Sequence variants of a minibinder against a DUF433 domain-containing protein

The target was a bacterial DUF433 domain-containing protein.

Target sequence: MTFDRITRRPGLMGGKACIRGMRLTVGMIVGQIGAGVTIEELLELYPDLEREDILQALRYAAWRTEDREIDLEIA

Starting binder sequence: SRAMLEKDAQEFMDKFQKEVDEDETKITLEEFADYLVQFVRFFNKALQAGDEKLVKQLKKTAKKIVEVWERKEANQ

This is the structural model for those sequences.
Amino acid sequence: MTFDRITRRPGLMGGKACIRGMRLTVGMIVGQIGAGVTIEELLELYPDLEREDILQALRYAAWRTEDREIDLEIA
Amino acid sequence: SRAMLEKDAQEFMDKFQKEVDEDETKITLEEFADYLVQFVRFFNKALQAGDEKLVKQLKKTAKKIVEVWERKEANQ
Repeated sequence: MTFDRITRRPGLMGGKACIRGMRLTVGMIVGQIGAGVTIEELLELYPDLEREDILQALRYAAWRTEDREIDLEIA
Repeated sequence: SRAMLEKDAQEFMDKFQKEVDEDETKITLEEFADYLVQFVRFFNKALQAGDEKLVKQLKKTAKKIVEVWERKEANQ
């Protein structure tokens, strides 16, 4: 399982999984998609975000569902 | 309604499983992305509804989606 666009480090968003070292968490991205925001809308909202970032965030979230709730930001 | 959520989510999971059973090599990367988006939306709704059984079912489907994707990527 390869997630080269997912960054986890102390001091960045409290150690949460983030997109390429940005102050943007996987949970923020996945939560907006869960609330009905489209991938295209996310790309417009975050100009530095790439489609593959979003796809990896989705894969990462799905991979992490084993007996744990996904941390979603629900609008 | 909760009954409608369960029906729609089951149709989603069945559609994915049917495509895997028929020929998983025909599932495109764009279709995988779409399955993951649908999973996230059903999962969020199931959590909000407190539907623990549906949450477990959706987790199994999500795991399968990722596994099939990984297999396809490894064979390219």

The structures and the effect of each edit were inferred by computation, not measured.

1. The starting binder, which served as the first parent, was altered by Arg41→Phe/Trp69→Gln, and its predicted grip on the target loosened. In the parent, Arg41 on helix 2 hydrogen-bonded to the backbone of target Ile33 and Val37 and lay against target Gly34 and Gly36, while Trp69 on helix 3 rested on target Arg59. The variant could not be placed reliably on the target. A phenyl ring cannot donate arginine's hydrogen bonds, which may have mattered, but the effects of the two edits could not be separated.

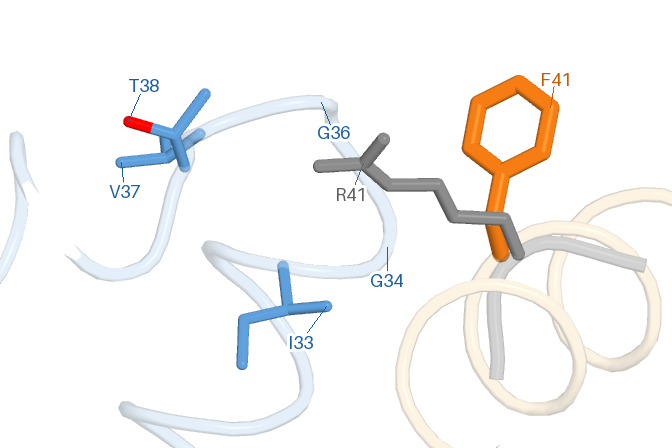
Arg41→Phe, with the old side chain in gray, the new one in orange, and target Ile33, Gly34, Gly36, Val37 and Thr38 in blue. Only one of the repeated predictions is pictured each time, with dashes for its possible hydrogen bonds; the text counts only contacts that most of the models share.

2. The Arg41→Leu/Lys59→Tyr variant underperformed the parent in predicted binding. Binder Lys59, on helix 3, had leaned on target Thr65 and hydrogen-bonded to its backbone. This design thus replaced two long, positively charged side chains that reached the target's main chain, and it had no well-defined binding mode. Either edit could have been responsible.

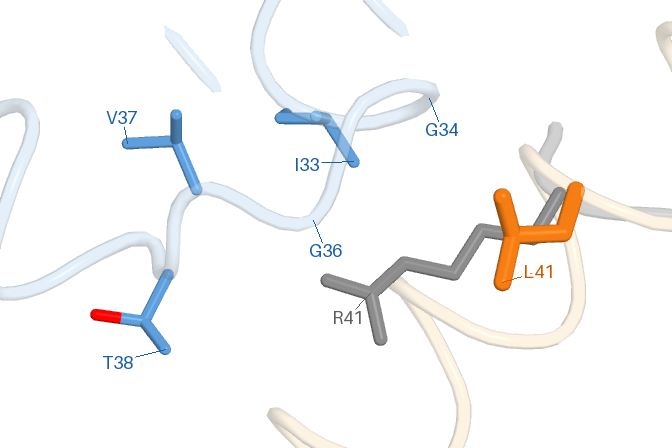
Arg41→Leu beside target Ile33, Gly34, Gly36 and Val37.

3. What Arg41→Leu did on its own was reduce predicted binding. Leucine offers a hydrophobic surface but no side-chain donor for the backbone of target Ile33 and Val37, and the binder's position became uncertain. Where a helix gives way to a loop, as the target's did here, carbonyl oxygens are often left exposed, which probably explains why arginine suited the site.

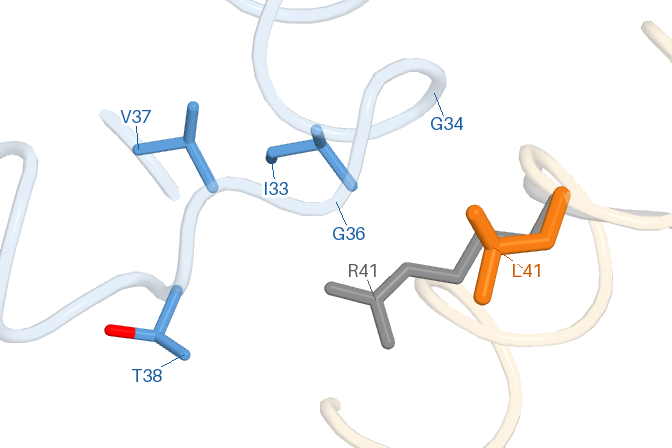
Arg41→Leu with target Ile33, Gly34, Gly36, Val37 and Thr38.

4. The edits Phe43→Ile/Lys59→Leu loosened the binder's modelled hold. Binder Phe43, on helix 2, had made no consistent contact with the target, whereas binder Lys59 had bonded to the backbone of target Thr65. No dependable arrangement of the complex emerged. Removal of the lysine's amino group was a plausible cause, although a β-branched isoleucine within the helix might also have contributed.

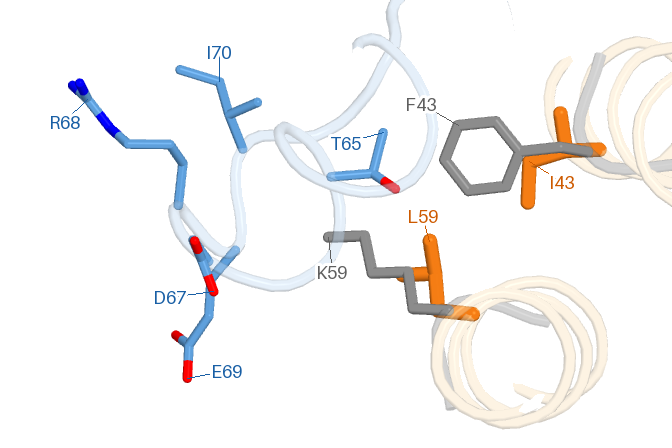
Phe43→Ile/Lys59→Leu near target Thr65, Asp67, Arg68, Glu69 and Ile70.

5. The Val40→Leu variant fell short of the parent in computed binding. On binder helix 2, Val40 had nestled against target Val30 and Ile33, and with leucine there the binder found no settled position. Since the edit kept the hydrophobic character while adding a carbon and moving the branch point, the result suggested a site sensitive to size and shape.

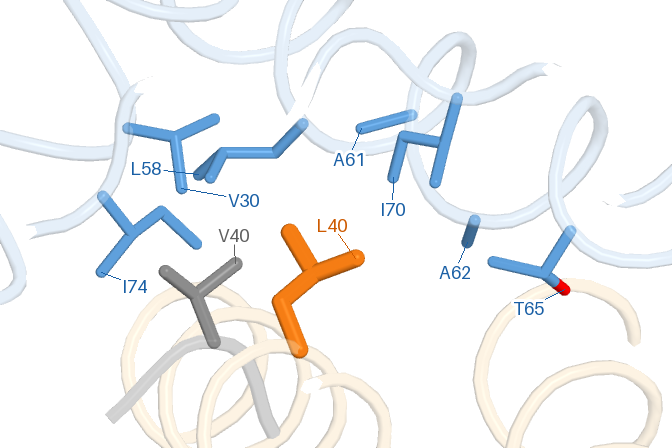
Val40→Leu among target residues including Val30, Leu58, Ala62 and Thr65.

6. The effect of Leu29→Glu was to boost predicted binding. Leu29, on binder helix 2, had no lasting partner on the target. The new glutamate lay near target Glu52, a like charge, so the contacts did not explain the gain. A polar residue may simply have suited a position where leucine had no target surface to cover. This design became the parent.

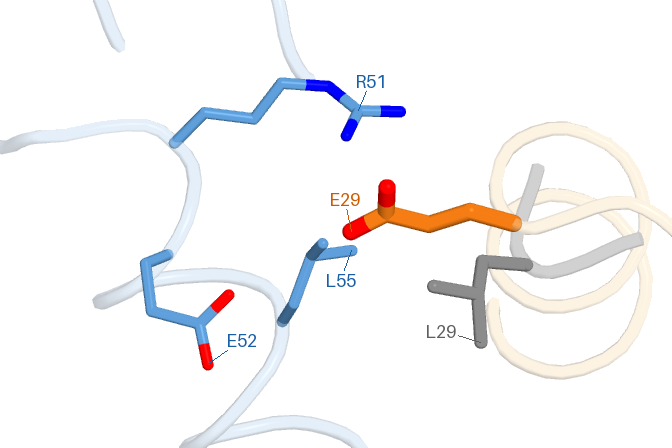
Leu29→Glu alongside target Arg51, Glu52 and Leu55.

7. The binder was altered by Leu47→Glu, and its expected grip stayed about as it was. Neither side chain at this helix 2 position engaged the target consistently, which probably explains why so different a residue was tolerated. The edit was not carried forward.

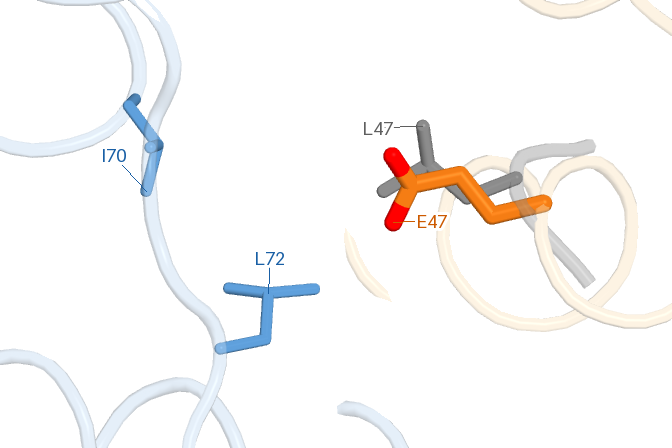
Leu47→Glu with target Ile70 and Leu72.

8. The Glu70→Ala variant's predicted binding fell far below the parent's. Glu70, on binder helix 3, had lain against target Met1, and the variant could not be positioned with confidence. Alanine removed both the reach of the side chain and its charge, and this design alone could not show which mattered more.

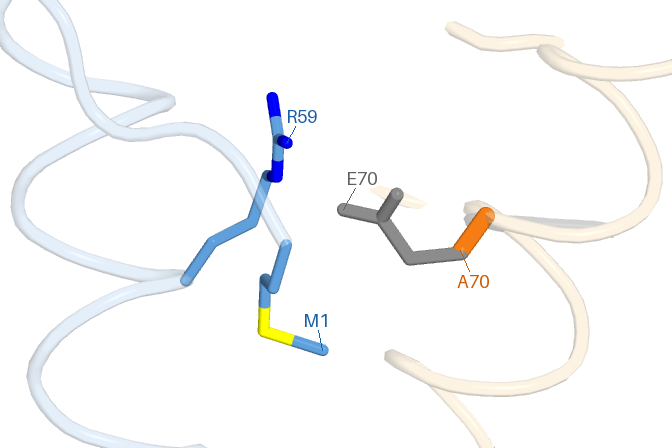
Glu70→Ala laid onto the parent's pose, with target Met1 and Arg59.

9. What Leu36→Ile/Val55→Trp did was sharply reduce modelled binding. Leu36, on binder helix 2, had fitted against target Leu58 and Arg59, while Val55, on binder helix 3, had no regular contact with the target. The variant lacked a clear binding mode. Isoleucine's different branching might have spoiled the fit, or the bulky tryptophan might have disturbed the binder's own helices, but neither edit was tested alone.

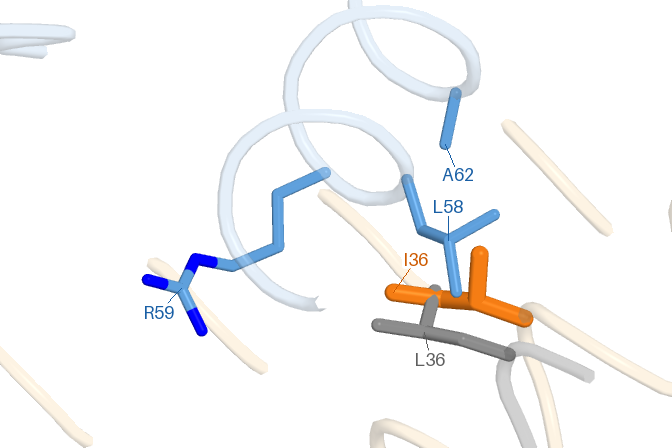
Leu36→Ile beside target Leu58, Arg59 and Ala62.

10. With Val37→Glu, the binder's predicted grip was greatly loosened. Binder Val37, on helix 2, had sat against the hydrocarbon side chains of target Ile33 and Ile39, and the variant had no reliable placement. A carboxylate in that patch would have to shed water without gaining a charged partner, a likely reason for the loss.

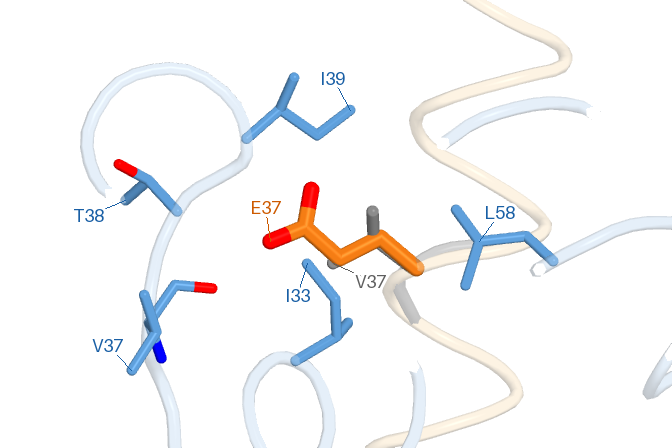
Binder Val37→Glu laid onto the parent's pose, with target Ile33, Ile39 and Leu58.

11. The Arg41→His variant underperformed the parent by a wide margin in computed binding. In this parent, binder Arg41 hydrogen-bonded to the backbone of target Ile33, Gly36 and Val37; with histidine, the geometry of the complex was unresolved. Histidine can donate hydrogen bonds, but it is shorter and usually neutral. Together with the phenylalanine and leucine designs, this suggested that the site called for arginine's reach and its ability to meet several carbonyls at once.

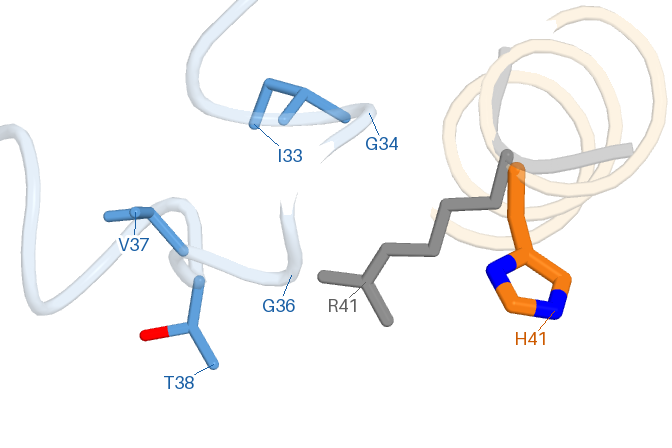
Arg41→His near target Ile33, Gly34, Gly36 and Val37.

12. The effect of Val40→Glu was a steep drop in expected binding. The edit put a charge where binder Val40 had met the nonpolar target residues Val30 and Ile33, and no trustworthy pose resulted. Since leucine had also lost ground here, the position appeared to need a side chain that was both compact and hydrophobic.

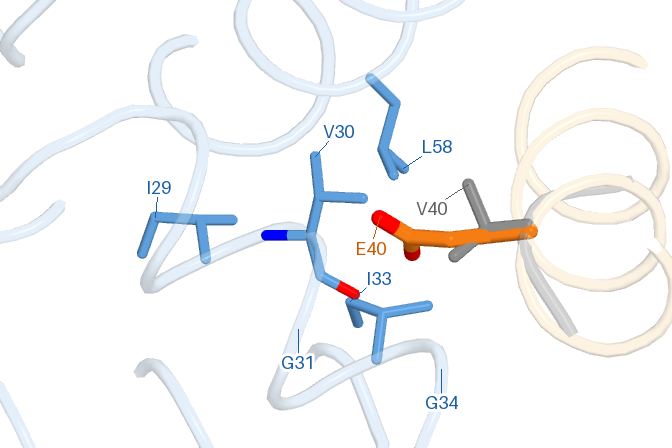
Val40→Glu laid onto the parent's pose, with target Val30, Ile33, Gly34 and Leu58.

13. The binder was altered by Lys59→Arg/Trp69→Thr, and its predicted grip tightened greatly. Binder Arg59 kept the lysine's hydrogen bond to the backbone of target Thr65 and also reached the backbone of target Arg68. Binder Thr69 rested on target Met1, whereas the tryptophan had lain on target Arg59. Elsewhere, binder Ala33 met target Leu55, binder Phe43 met target Thr65, and binder Glu73 hydrogen-bonded to the backbone of target Thr2. Binder Glu29 was also no longer close to target Glu52. A broader hydrogen-bond donor and the removal of a bulky ring may together have let both helices seat better, though neither edit could be credited alone. This design became the parent.

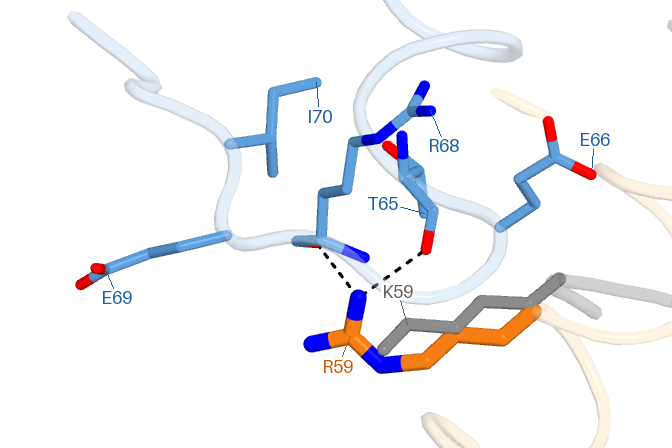
Lys59→Arg with target Thr65, Glu66, Arg68, Glu69 and Ile70.

14. The Val66→Phe variant trailed far behind the parent in modelled binding. Val66, on binder helix 3, had been tucked among target Met1, Trp63 and Glu66. With phenylalanine the binder had no definite position, probably because the ring was too large for the space those residues enclosed.

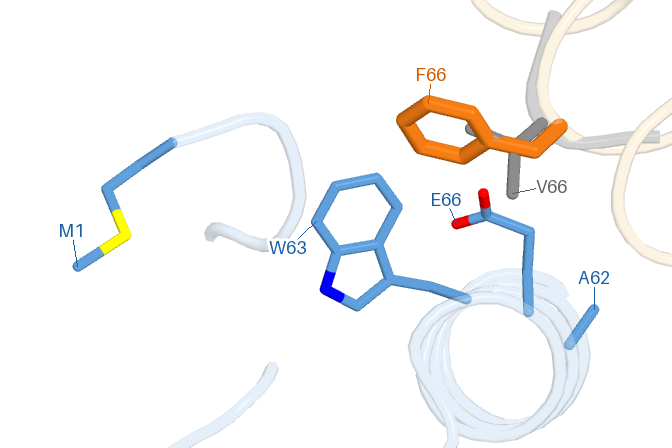
Binder Val66→Phe among target Met1, Ala62, Trp63 and Glu66.

15. What binder Arg59→Ser did was reduce predicted binding. Arginine had bonded to the backbone of target Thr65 and Arg68, whereas serine only grazed target Thr65 and Glu66. The hydrogen bond from binder Asn44 to the backbone of target Gly34 also disappeared. Serine has a donor group, but apparently on too short a side chain to span the gap.

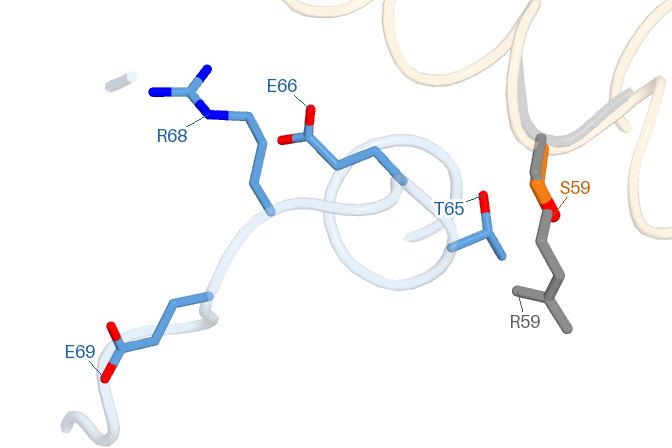
Binder Arg59→Ser beside target Thr65, Glu66, Arg68 and Glu69.

16. Altering the binder by Arg59→Tyr greatly weakened its computed hold. Tyrosine was long enough to lie against target Thr65, but it made neither of arginine's backbone hydrogen bonds, and binder Asn44 again lost its bond to target Gly34. Filling the space was evidently insufficient, and the position seemed to favor a flexible, positively charged donor.

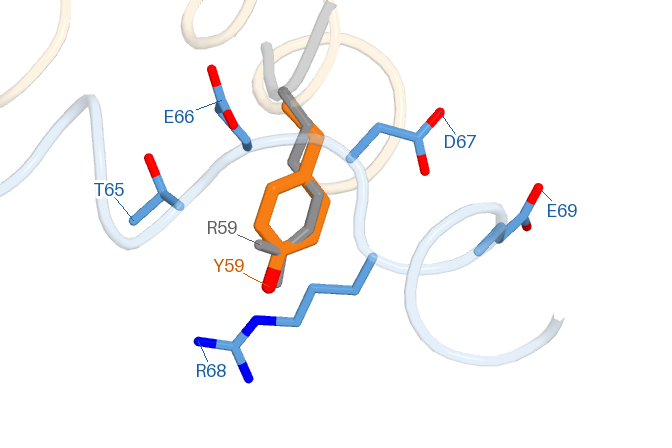
Binder Arg59→Tyr with the target stretch from Thr65 to Glu69.

17. The Val66→Ala variant was predicted to bind far less well than the parent. Alanine only brushed target Met1 and gave up valine's contacts with target Trp63 and Glu66. A salt bridge formed between binder Glu30 and target Arg51 but did not compensate, and the bond from binder Asn44 to target Gly34 was lost. With both a larger and a smaller residue faring poorly, valine appeared well matched to the size of this hollow.

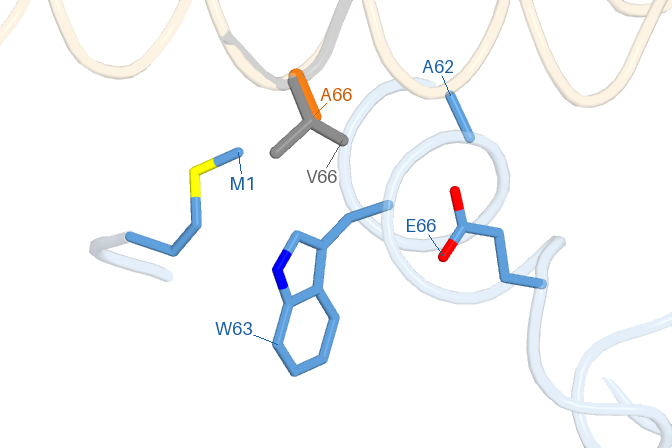
Binder Val66→Ala among target Met1, Ala62, Trp63 and Glu66.

18. The effect of Glu70→Leu was to cut predicted binding severely. Leucine still lay against target Met1, as glutamate had, but the distant binder Asn44 lost both its hydrogen bond and its packing with target Gly34. The local contacts did not account for so large a loss. Taken with the alanine design, it suggested that glutamate's charge or polarity mattered beyond its bulk.

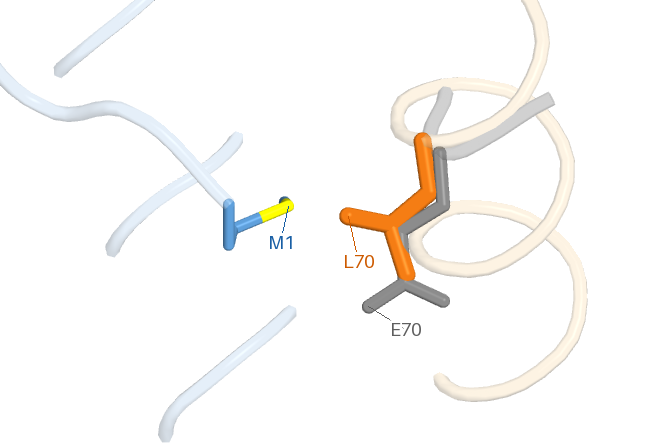
Glu70→Leu next to target Met1.

19. The binder was altered by Asn44→Thr, and its predicted grip tightened. Asn44, on binder helix 2, had both touched target Gly34 and hydrogen-bonded to its backbone, while threonine kept only the packing. The contacts gave no clear reason for the gain, though a compact side chain with a methyl group may fit well over glycine. The result also implied that losing this hydrogen bond was not in itself the cause of the declines in designs 15 to 18. The edit was kept.

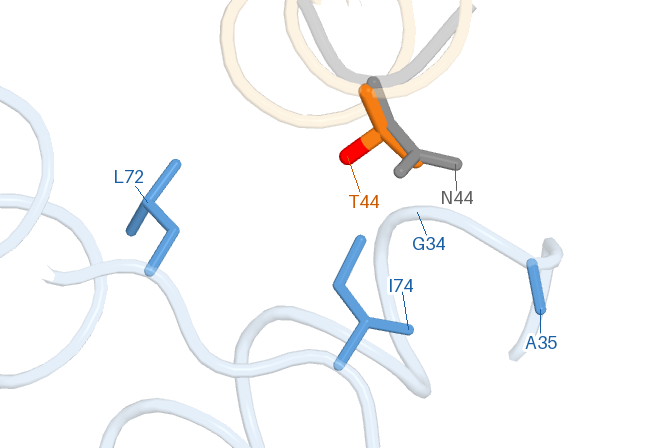
Asn44→Thr near target Gly34, Ala35, Leu72 and Ile74.

Design 19 was the best overall. It carried Leu29→Glu/Asn44→Thr/Lys59→Arg/Trp69→Thr, had a confidently modelled interface, and was predicted to bind far better than the starting design.

Final binder sequence: SRAMLEKDAQEFMDKFQKEVDEDETKITEEEFADYLVQFVRFFTKALQAGDEKLVKQLRKTAKKIVEVTERKEANQ

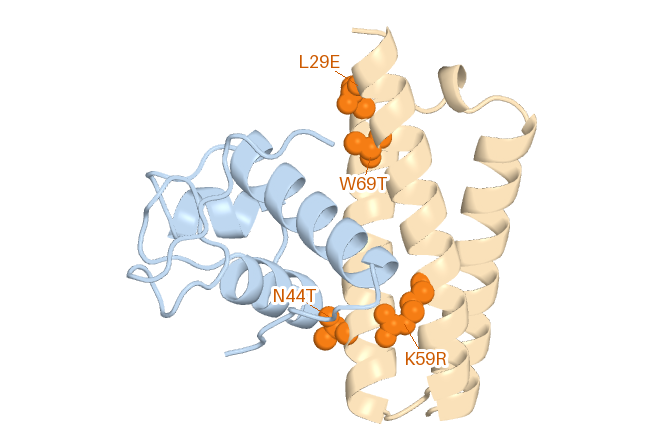
The whole final complex, with the target in pale blue, the binder in pale orange, and the side chains that differ from the start as orange spheres.

Against this target, the predictions favored closely fitted hydrophobic side chains flanked by arginines that reached the target's backbone. On binder helix 2, Leu36 met target Leu58 and Arg59, Val37 met target Ile33 and Ile39, and Val40 met target Ile33 and Leu58. Binder Ala33, Phe39 and Phe43 extended this surface, and on helix 3 Val66 filled the space among target Met1, Trp63 and Glu66. At the edges of the final interface, binder Arg41 hydrogen-bonded to the main chain of target Ile33, Gly36 and Val37, and binder Arg59 to that of target Thr65.

The predictions also favored threonine at binder position 44, over target Gly34, and glutamate at binder positions 29 and 70, for reasons the contacts left unclear. Binder Thr69 fitted against target Met1, although its own contribution was never isolated. They disfavored a negative charge at binder positions 37 and 40, extra bulk at 40 or 66, a smaller residue at 66, nonpolar replacements for Glu70, and shorter or uncharged substitutes for either arginine.